# Swaps in a minibinder against an Actinomycetes cupin

The target is a cupin from Actinomycetes.

Target sequence: MLAACPDTEGRGDDWRWSIRRVGNEPWQVHVEADPQHVVADHSVVREPGERDLLREPGEELVVVAVKGQHLVQDASGPWHRWLEPGDVFVVEGEESEHLVLTASGSGEASVIRLRPTGRDPLRWVP

Starting binder sequence: MRRRRFRRLARLAHVAARERLRRFRARGPRVQYILSPRRGLVIIVIEFRDPDGDFVEAVMEVFEDPDGGITVRILEERRRAASEDEDQ

Structure prediction before any mutation:
């Protein structure tokens, strides 16, 4: 898809995700990766209620609130983040973690995962 | 124009956060970003262990000044000594 003018994006040398809204259309999500260097996965969550999100070490996990309000929180509970439509939550780190994604009513979220294939960690470029 | 400015803000905020963690020799850093293009707002949460082993969490807001600069506002900072970390 054409991504000449995204509203929000994250990118590195071998990977890119972006979101875009045209007029009153639903938010569009796009993910690109060079499979020699980055393994990318994009799944869509439409079920209401809670869903466990397990992030692997070194993996960048991205949650896009496409429709409706969503809550992202630590499974152990000390923090939470509300996402309105068009908001993006990104988390990365050297240790694994367990998050919970909760949809408030009827909604849709995109869950993107990016993992390096080699020893070099993912790095965003400006 | 707001799209371009926000994309730039988000990328610069991410780069600045990673550079800050490196300068402080953070161990095991975890970084969260909440990107809200509608609000023109980036929230960054960093968690790491400092060289003394203390656990640090900081919550920051990042926005672009009208002149194109970046403003970082620290909303919250918590520090927990390594000895208090027995529940993990």

All structures and binding effects described here come from computation, not measurement.

## Trial 1: glutamate 47 to glutamine

The starting design is the first reference. Its Glu47, on the second strand, only grazes target Trp79. Predicted affinity for the glutamine variant stays about the same, and the swap is not kept. Gln47 is just as peripheral, which suggests that the charge here matters little.

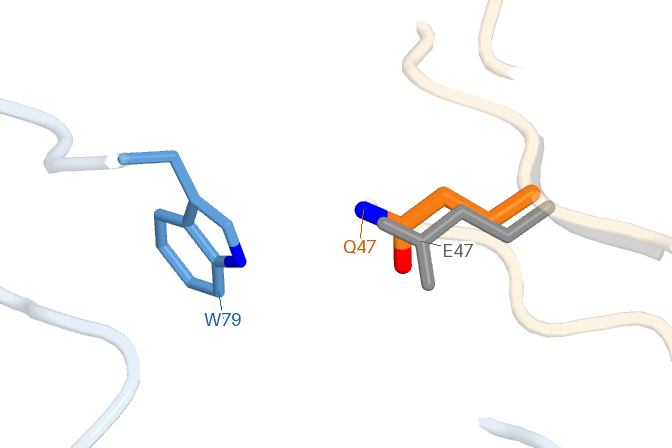
Glutamate 47 to glutamine beside target Trp79, with the old side chain gray, the new one orange and the target's residues blue. Here and below, any dashes link polar atoms that lie close in one sampled model; the discussion ignores those that don't recur across predictions.

## Trial 2: proline 37 to isoleucine

Binder Pro37, in the loop after the first strand, lightly brushes target Asp7, Thr8, Trp27 and Gly86. The isoleucine variant is modelled as a severely compromised binder and is dropped. Ile37 rests against target Asp7, but binder Arg3 and Arg7 lose hydrogen bonds to the target backbone. Proline's rigidity may hold the loop in a shape that lets the helix seat.

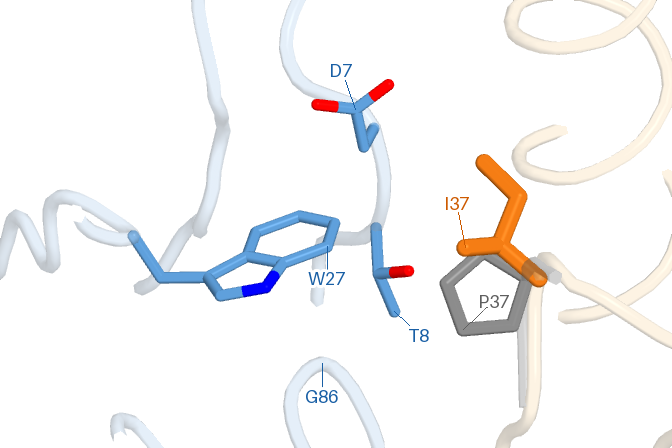
Proline 37 to isoleucine, with target Asp7, Thr8, Trp27 and Gly86.

## Trial 3: histidine 14 to tyrosine, glutamine 32 to phenylalanine, isoleucine 34 to glycine, isoleucine 43 to valine

On the binder's helix, His14 hydrogen-bonds to target Glu92 and Trp124. On its first strand, Gln32 lies against target Trp79, Phe89 and Val91, and Ile34 against target Arg81. Binder Ile43, on the second strand, has no lasting contact.

Together the changes are predicted to hurt binding badly, and they are discarded. The variant cannot be placed reliably on the target, so contacts offer no explanation. Glycine may destabilize the strand, but its effect is not isolated.

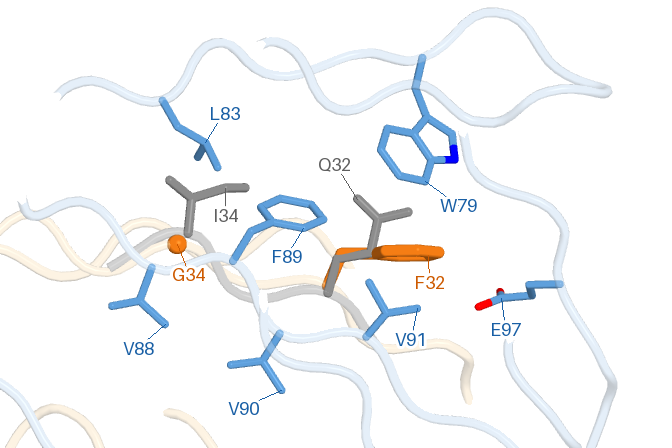
Glutamine 32 to phenylalanine and isoleucine 34 to glycine, with target Trp79, Leu83, Phe89 and Val91.

## Trial 4: isoleucine 34 to arginine

Binder Ile34, which leans on target Arg81, now changes alone. Predicted affinity goes down sharply, and the reference stands. Arg34 hydrogen-bonds to the backbone of target Trp82, but bringing a positive charge near target Arg81 probably costs more than that bond returns.

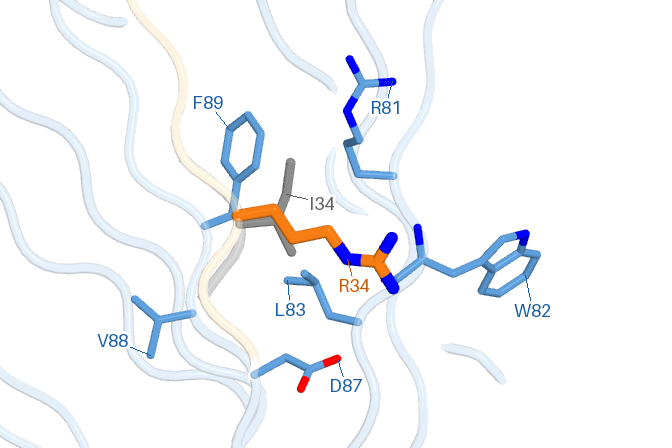
Isoleucine 34 to arginine, with target Arg81, Trp82, Leu83 and Asp87.

## Trial 5: arginine 7 to valine, glycine 28 to asparagine, valine 31 to isoleucine, isoleucine 34 to glutamine

Binder Arg7, on the helix, contacts target Pro6, Thr8 and Glu9 and hydrogen-bonds to the Pro6 backbone. The binder's loop residue Gly28 skims target Glu94, its Val31 pairs backbones with target Glu92, and its Ile34 meets target Arg81.

The variant behaves as an improved binder in the prediction and becomes the reference, carrying all four swaps forward. Val7 keeps the close contacts without the hydrogen bond, Asn28 skims target Glu94 and Glu95, and Ile31 preserves the pairing. Gln34 touches target Leu83 and bonds to the Trp82 backbone, as arginine does but without the charge. That may help, although no single swap can take the credit.

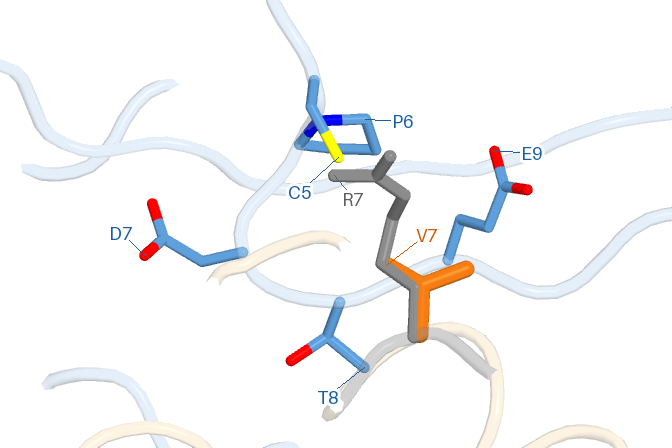
Arginine 7 to valine, with target Cys5 through Glu9.

## Trial 6: glutamine 32 to glutamate

In the new reference, binder Gln32 sits against target Trp79, Phe89 and Val91 and hydrogen-bonds to target Arg81. The change to glutamate is predicted to help binding, and this variant becomes the reference. Glu32 stays against target Phe89 and forms a salt bridge with Arg81. Since the two side chains are nearly the same shape, charge pairing is the likely source of the gain.

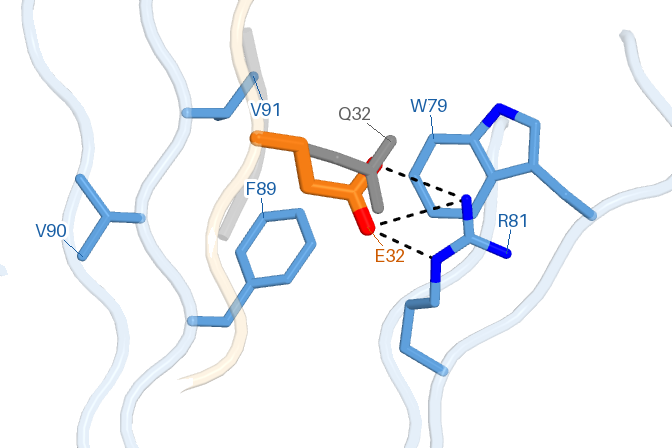
Glutamine 32 to glutamate, with target Trp79, Arg81, Phe89 and Val91.

## Trial 7: arginine 3 to serine

Binder Arg3, early in the helix, covers target Cys5, Pro6 and Asp7, forms a salt bridge with Asp7 and bonds to the backbone of target Arg21. It also lies near the positive target Arg20. Predicted affinity with serine is about unchanged, and arginine stays. Ser3 hardly reaches the target, so arginine's contacts seem worth little overall, perhaps because repulsion from Arg20 offsets them.

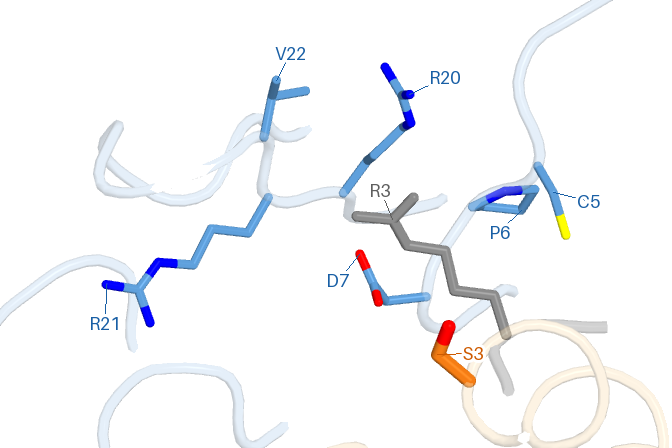
Arginine 3 to serine, with target Pro6, Asp7, Arg20 and Arg21.

## Trial 8: serine 36 to arginine

Binder Ser36 ends the first strand and hydrogen-bonds to target Asp87. The arginine variant is modelled as equivalent to the reference and is not adopted. Arg36 makes a salt bridge with Asp87 and bonds to the backbone of target Trp82. The cost of ordering and desolvating a long side chain may cancel these gains.

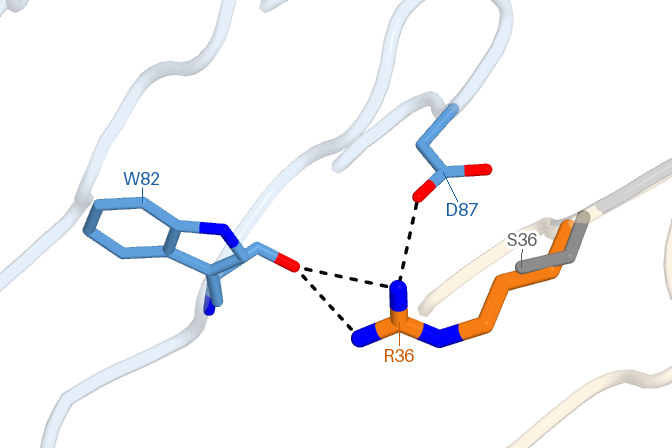
Serine 36 to arginine, with target Trp82 and Asp87.

## Trial 9: arginine 3 to tyrosine, arginine 18 to asparagine, arginine 30 to tyrosine, glutamine 34 to asparagine

Binder Arg3 and Arg18 on the helix and Arg30 on the first strand form salt bridges with target Asp7, Glu92 and Glu97, respectively. In this reference, binder Gln34 only brushes target Arg81, Trp82, Leu83 and Val88.

The combined change hurts predicted binding and is dropped. Tyr3 lies on target Cys5 and Asp7, Asn18 loses contact, Tyr30 hydrogen-bonds to target Glu97, and Asn34 meets target Arg81. Giving up these salt bridges together is a plausible cause, though the swaps are not separated here.

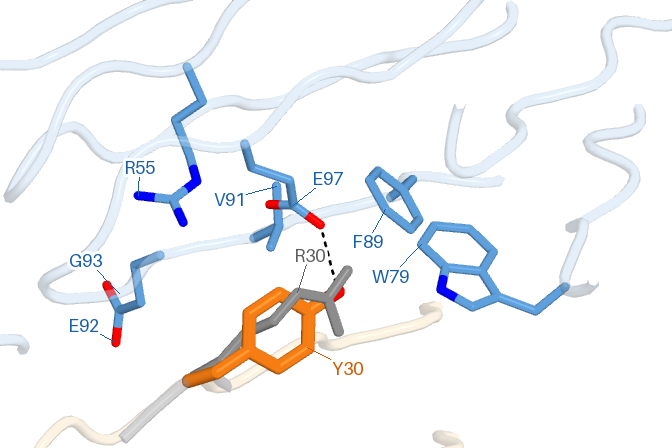
Arginine 30 to tyrosine, with target Trp79, Val91 and Glu97.

## Trial 10: valine 45 to isoleucine

Binder Val45, on the second strand, is just within reach of target Arg81. Predicted affinity for the isoleucine variant holds about level, and valine remains. Ile45 makes the same marginal contact, so the extra carbon apparently finds nothing useful to fill.

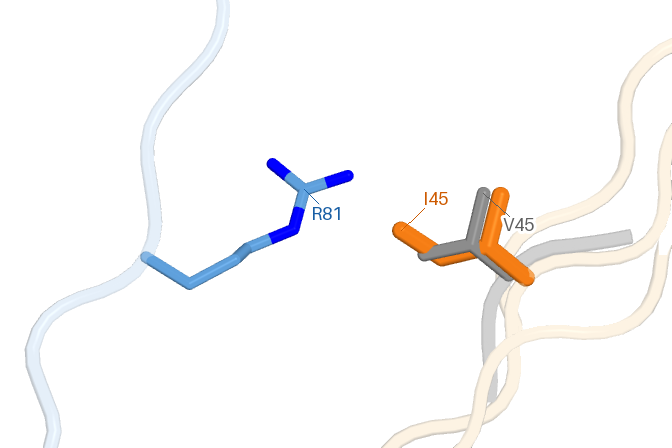
Valine 45 to isoleucine, with target Arg81.

## Trial 11: arginine 3 to glutamate, phenylalanine 6 to lysine, asparagine 28 to histidine, glutamine 34 to tryptophan

On the binder's helix, Arg3 pairs with target Asp7 and Phe6 rests on target Thr8. Binder Asn28 contacts target Glu95, and binder Gln34 lies loosely near target Trp82.

The variant is computed to be a compromised binder and is set aside. Glu3 and Lys6 have no stable contact, while His28 and Trp34 touch the target only faintly. The start of the helix may be losing its hold, with Glu3 possibly repelled by target Asp7, but the other swaps could contribute.

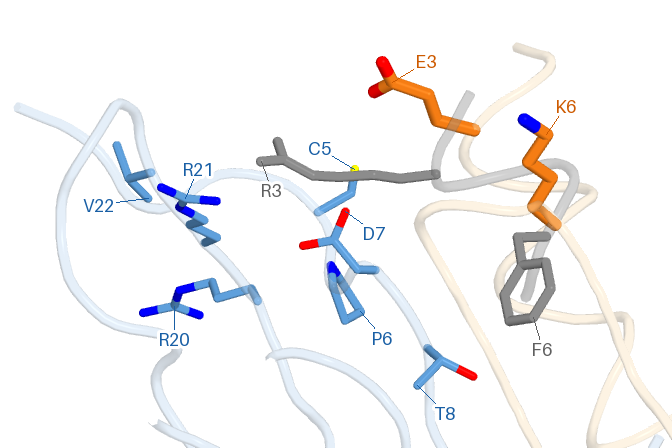
Arginine 3 to glutamate and phenylalanine 6 to lysine, with target Asp7, Thr8 and Arg20.

## Trial 12: glutamine 34 to asparagine

This swap shortens binder Gln34, with its light contacts around target Arg81 and Trp82, and keeps the amide. The change is predicted to be neutral for binding and is not kept. Asn34 just grazes target Arg81, Val88 and Phe89. Either amide seems acceptable, which points to the arginine replacements as the source of the loss in trial 9.

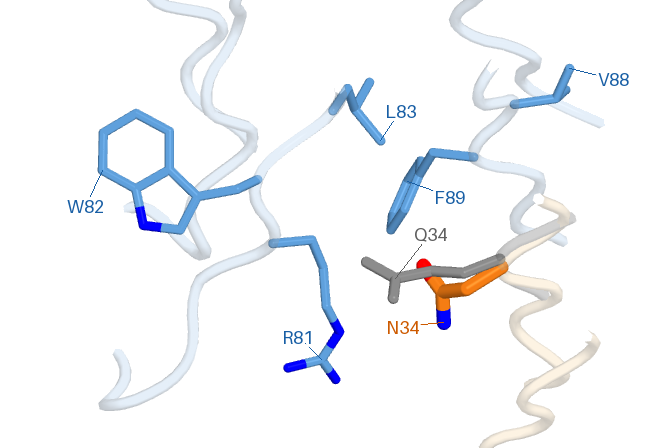
Glutamine 34 to asparagine, with target Arg81, Trp82, Val88 and Phe89.

## Trial 13: arginine 3 to tryptophan

Binder Arg3, spanning target Cys5 to Asp7 and reaching the Arg21 backbone, becomes a large aromatic residue. Predicted affinity goes down, and the reference is retained. Trp3 holds on only to target Cys5. Serine gives up arginine's contacts at no clear cost, so the likelier problem is a bulky ring that fits this polar spot poorly.

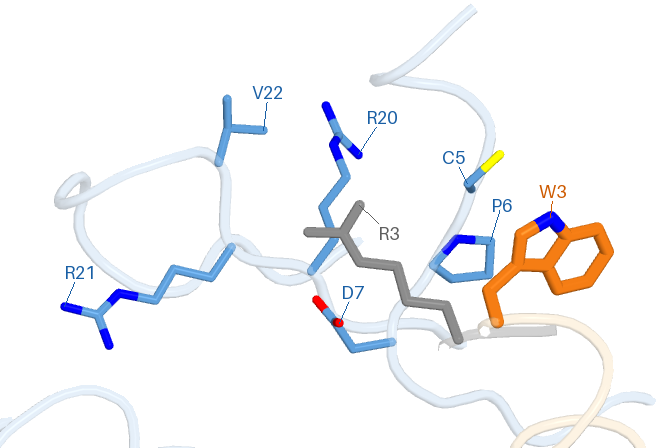
Arginine 3 to tryptophan, with target Cys5, Asp7, Arg20 and Arg21.

## Trial 14: arginine 18 to alanine

Binder Arg18 forms a salt bridge with target Glu92 while sitting close to target Arg123. The alanine variant is predicted to bind about as well as the reference, which stays in place. Ala18 no longer engages the target. Attraction and repulsion disappear together and may roughly balance.

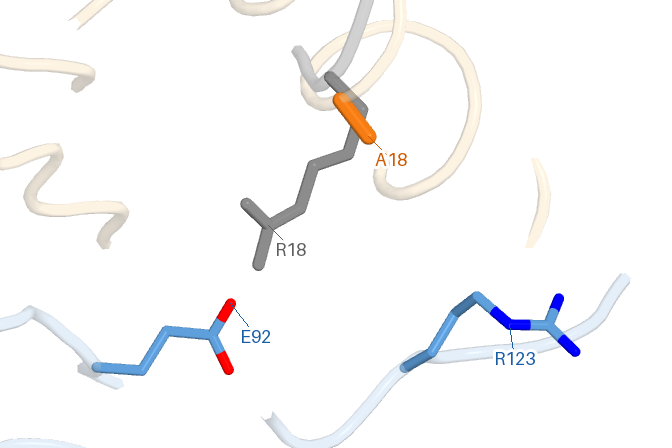
Arginine 18 to alanine, with target Glu92 and Arg123.

## Trial 15: glutamate 32 to tyrosine, tyrosine 33 to asparagine, leucine 35 to histidine, arginine 38 to isoleucine

Binder Glu32 pairs with target Arg81. Binder Tyr33 and Leu35 make backbone hydrogen bonds with target Val90 and Val88, and their side chains cover those valines and, for Leu35, target Trp17. The binder's loop residue Arg38 rests on target Trp27.

These changes greatly hurt predicted binding and are rejected. No dependable bound arrangement emerges, so there are no new contacts to read. Polar side chains at binder positions 33 and 35 would plausibly suit the hydrophobic patch poorly, but neither is tested alone.

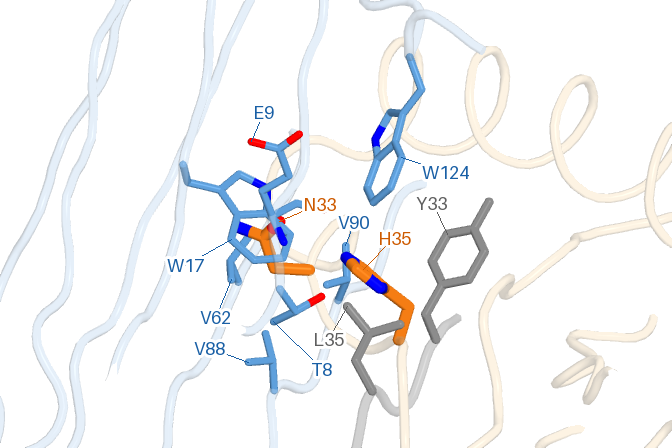
Leucine 35 to histidine and tyrosine 33 to asparagine, laid onto the reference's pose, with target Trp17, Val88, Val90 and Trp124.

## Trial 16: glutamate 32 to tyrosine

Binder Glu32, which touches target Phe89 and bridges to target Arg81, now takes tyrosine alone. Predicted affinity falls, and glutamate stays. Tyr32 lies against target Trp79, Phe89 and Val91, but this aromatic contact apparently cannot replace the salt bridge. The loss is smaller than in trial 15, suggesting that the other swaps there add to the damage.

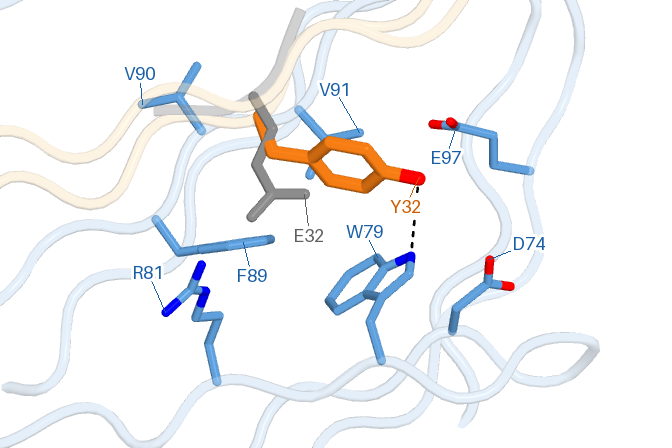
Glutamate 32 to tyrosine, with target Trp79, Arg81, Phe89 and Val91.

## Trial 17: arginine 3 to lysine, proline 29 to arginine, arginine 30 to asparagine, tyrosine 33 to tryptophan

Binder Arg3 and Arg30 pair with target Asp7 and Glu97. Binder Pro29, just before the first strand, lies against target Glu94 and bonds to its backbone, while binder Tyr33 covers target Val90.

The variant is modelled as a weaker binder and is not carried forward. Lys3 keeps the salt bridge, Arg29 adds one with target Glu94, Asn30 hydrogen-bonds to target Arg55 and the Glu94 and Glu95 backbone, and Trp33 reaches target Trp124. However, the bridges from binder position 30 to target Glu97 and from binder Glu32 to target Arg81 vanish. Those losses, or the loss of proline's stiffness, may outweigh the additions.

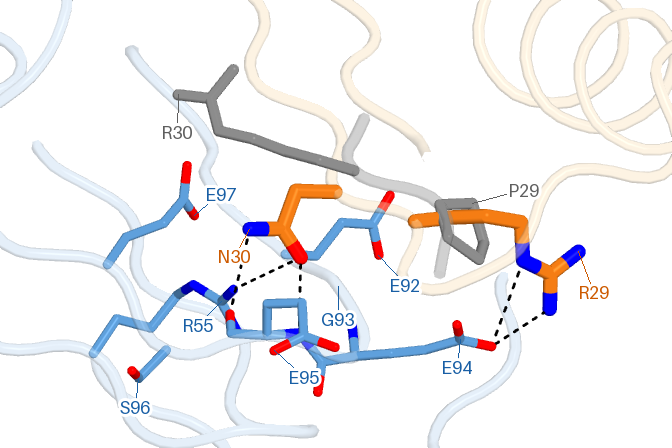
Arginine 30 to asparagine and proline 29 to arginine, with target Arg55, Glu94, Glu95 and Glu97.

## Trial 18: histidine 14 to tyrosine, arginine 30 to methionine, tyrosine 33 to phenylalanine, leucine 35 to tyrosine

Binder His14 touches target Trp124, and binder Arg30 pairs with target Glu97. Binder Tyr33 and Leu35 cover the patch formed by target Val90, Val88 and Trp17.

The combination is predicted to hurt binding severely and is dropped. Tyr14 bonds to target Glu92, Met30 keeps its neighbors without the salt bridge, Phe33 reaches target Trp124, and Tyr35 adds target Thr8. The contacts alone do not explain so large a loss. The bigger Tyr35 may crowd the interface, which would fit binder Arg3 losing some of its contacts.

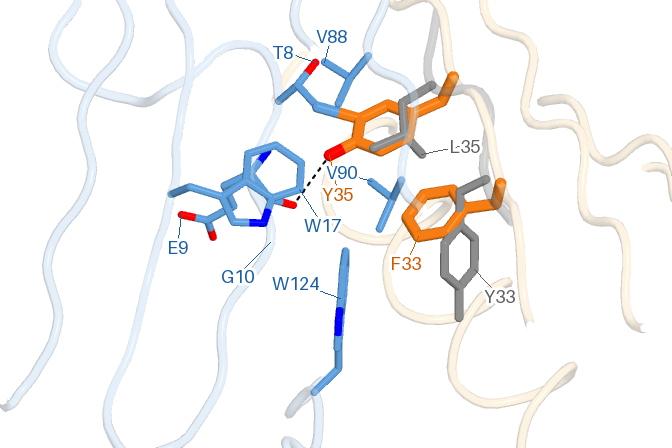
Leucine 35 to tyrosine and tyrosine 33 to phenylalanine, with target Thr8, Trp17, Val88, Val90 and Trp124.

## The best design

The reference from trial 6 is the best overall, with far better predicted binding than the start. It carries arginine 7 to valine, glycine 28 to asparagine, valine 31 to isoleucine, glutamine 32 to glutamate and isoleucine 34 to glutamine, and its interface is modelled with confidence.

Final binder sequence: MRRRRFVRLARLAHVAARERLRRFRARNPRIEYQLSPRRGLVIIVIEFRDPDGDFVEAVMEVFEDPDGGITVRILEERRRAASEDEDQ

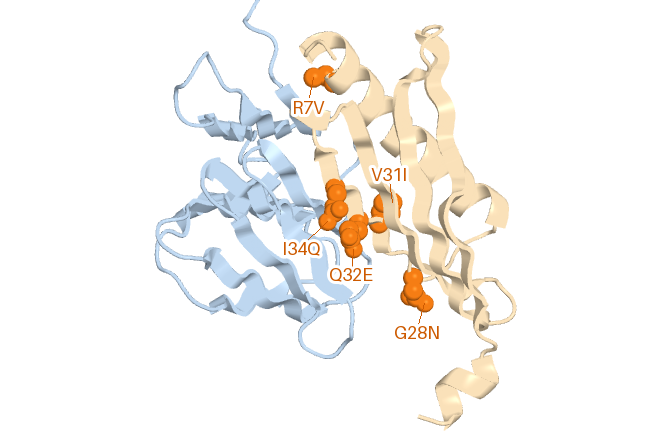
The whole final complex, with the target pale blue, the binder pale orange and the side chains that differ from the start as orange spheres.

## What this target wants from a binder

The predictions favor a binder strand whose residues 31, 33 and 35 pair backbones with target Glu92, Val90 and Val88. The clearest side-chain preference is glutamate at binder position 32, opposite target Arg81, where it beats both glutamine and tyrosine. Nearby, binder position 34 accepts a neutral amide. The best design also keeps Tyr33 and Leu35 on the target's hydrophobic patch and Arg30 against target Glu97, though support for these comes only from combined swaps. Proline is strongly favored over isoleucine at binder position 37.

The binder's helix supplies further contact, with Phe6 and Val7 along target Pro6 to Glu9, Arg11 paired with target Glu9, and His14 on target Trp124. Binder Arg3 and Arg18 can each give way to a small residue with little predicted effect, and conservative swaps at binder positions 45 and 47 gain nothing.

The predictions disfavor arginine at binder position 34, tryptophan at position 3, and combinations that put glycine in the pairing strand or replace Tyr33 and Leu35 together. Extra contacts alone are a poor guide to predicted affinity: a salt bridge to target Arg81 accompanies a gain, while one from binder position 36 to target Asp87 makes no clear difference.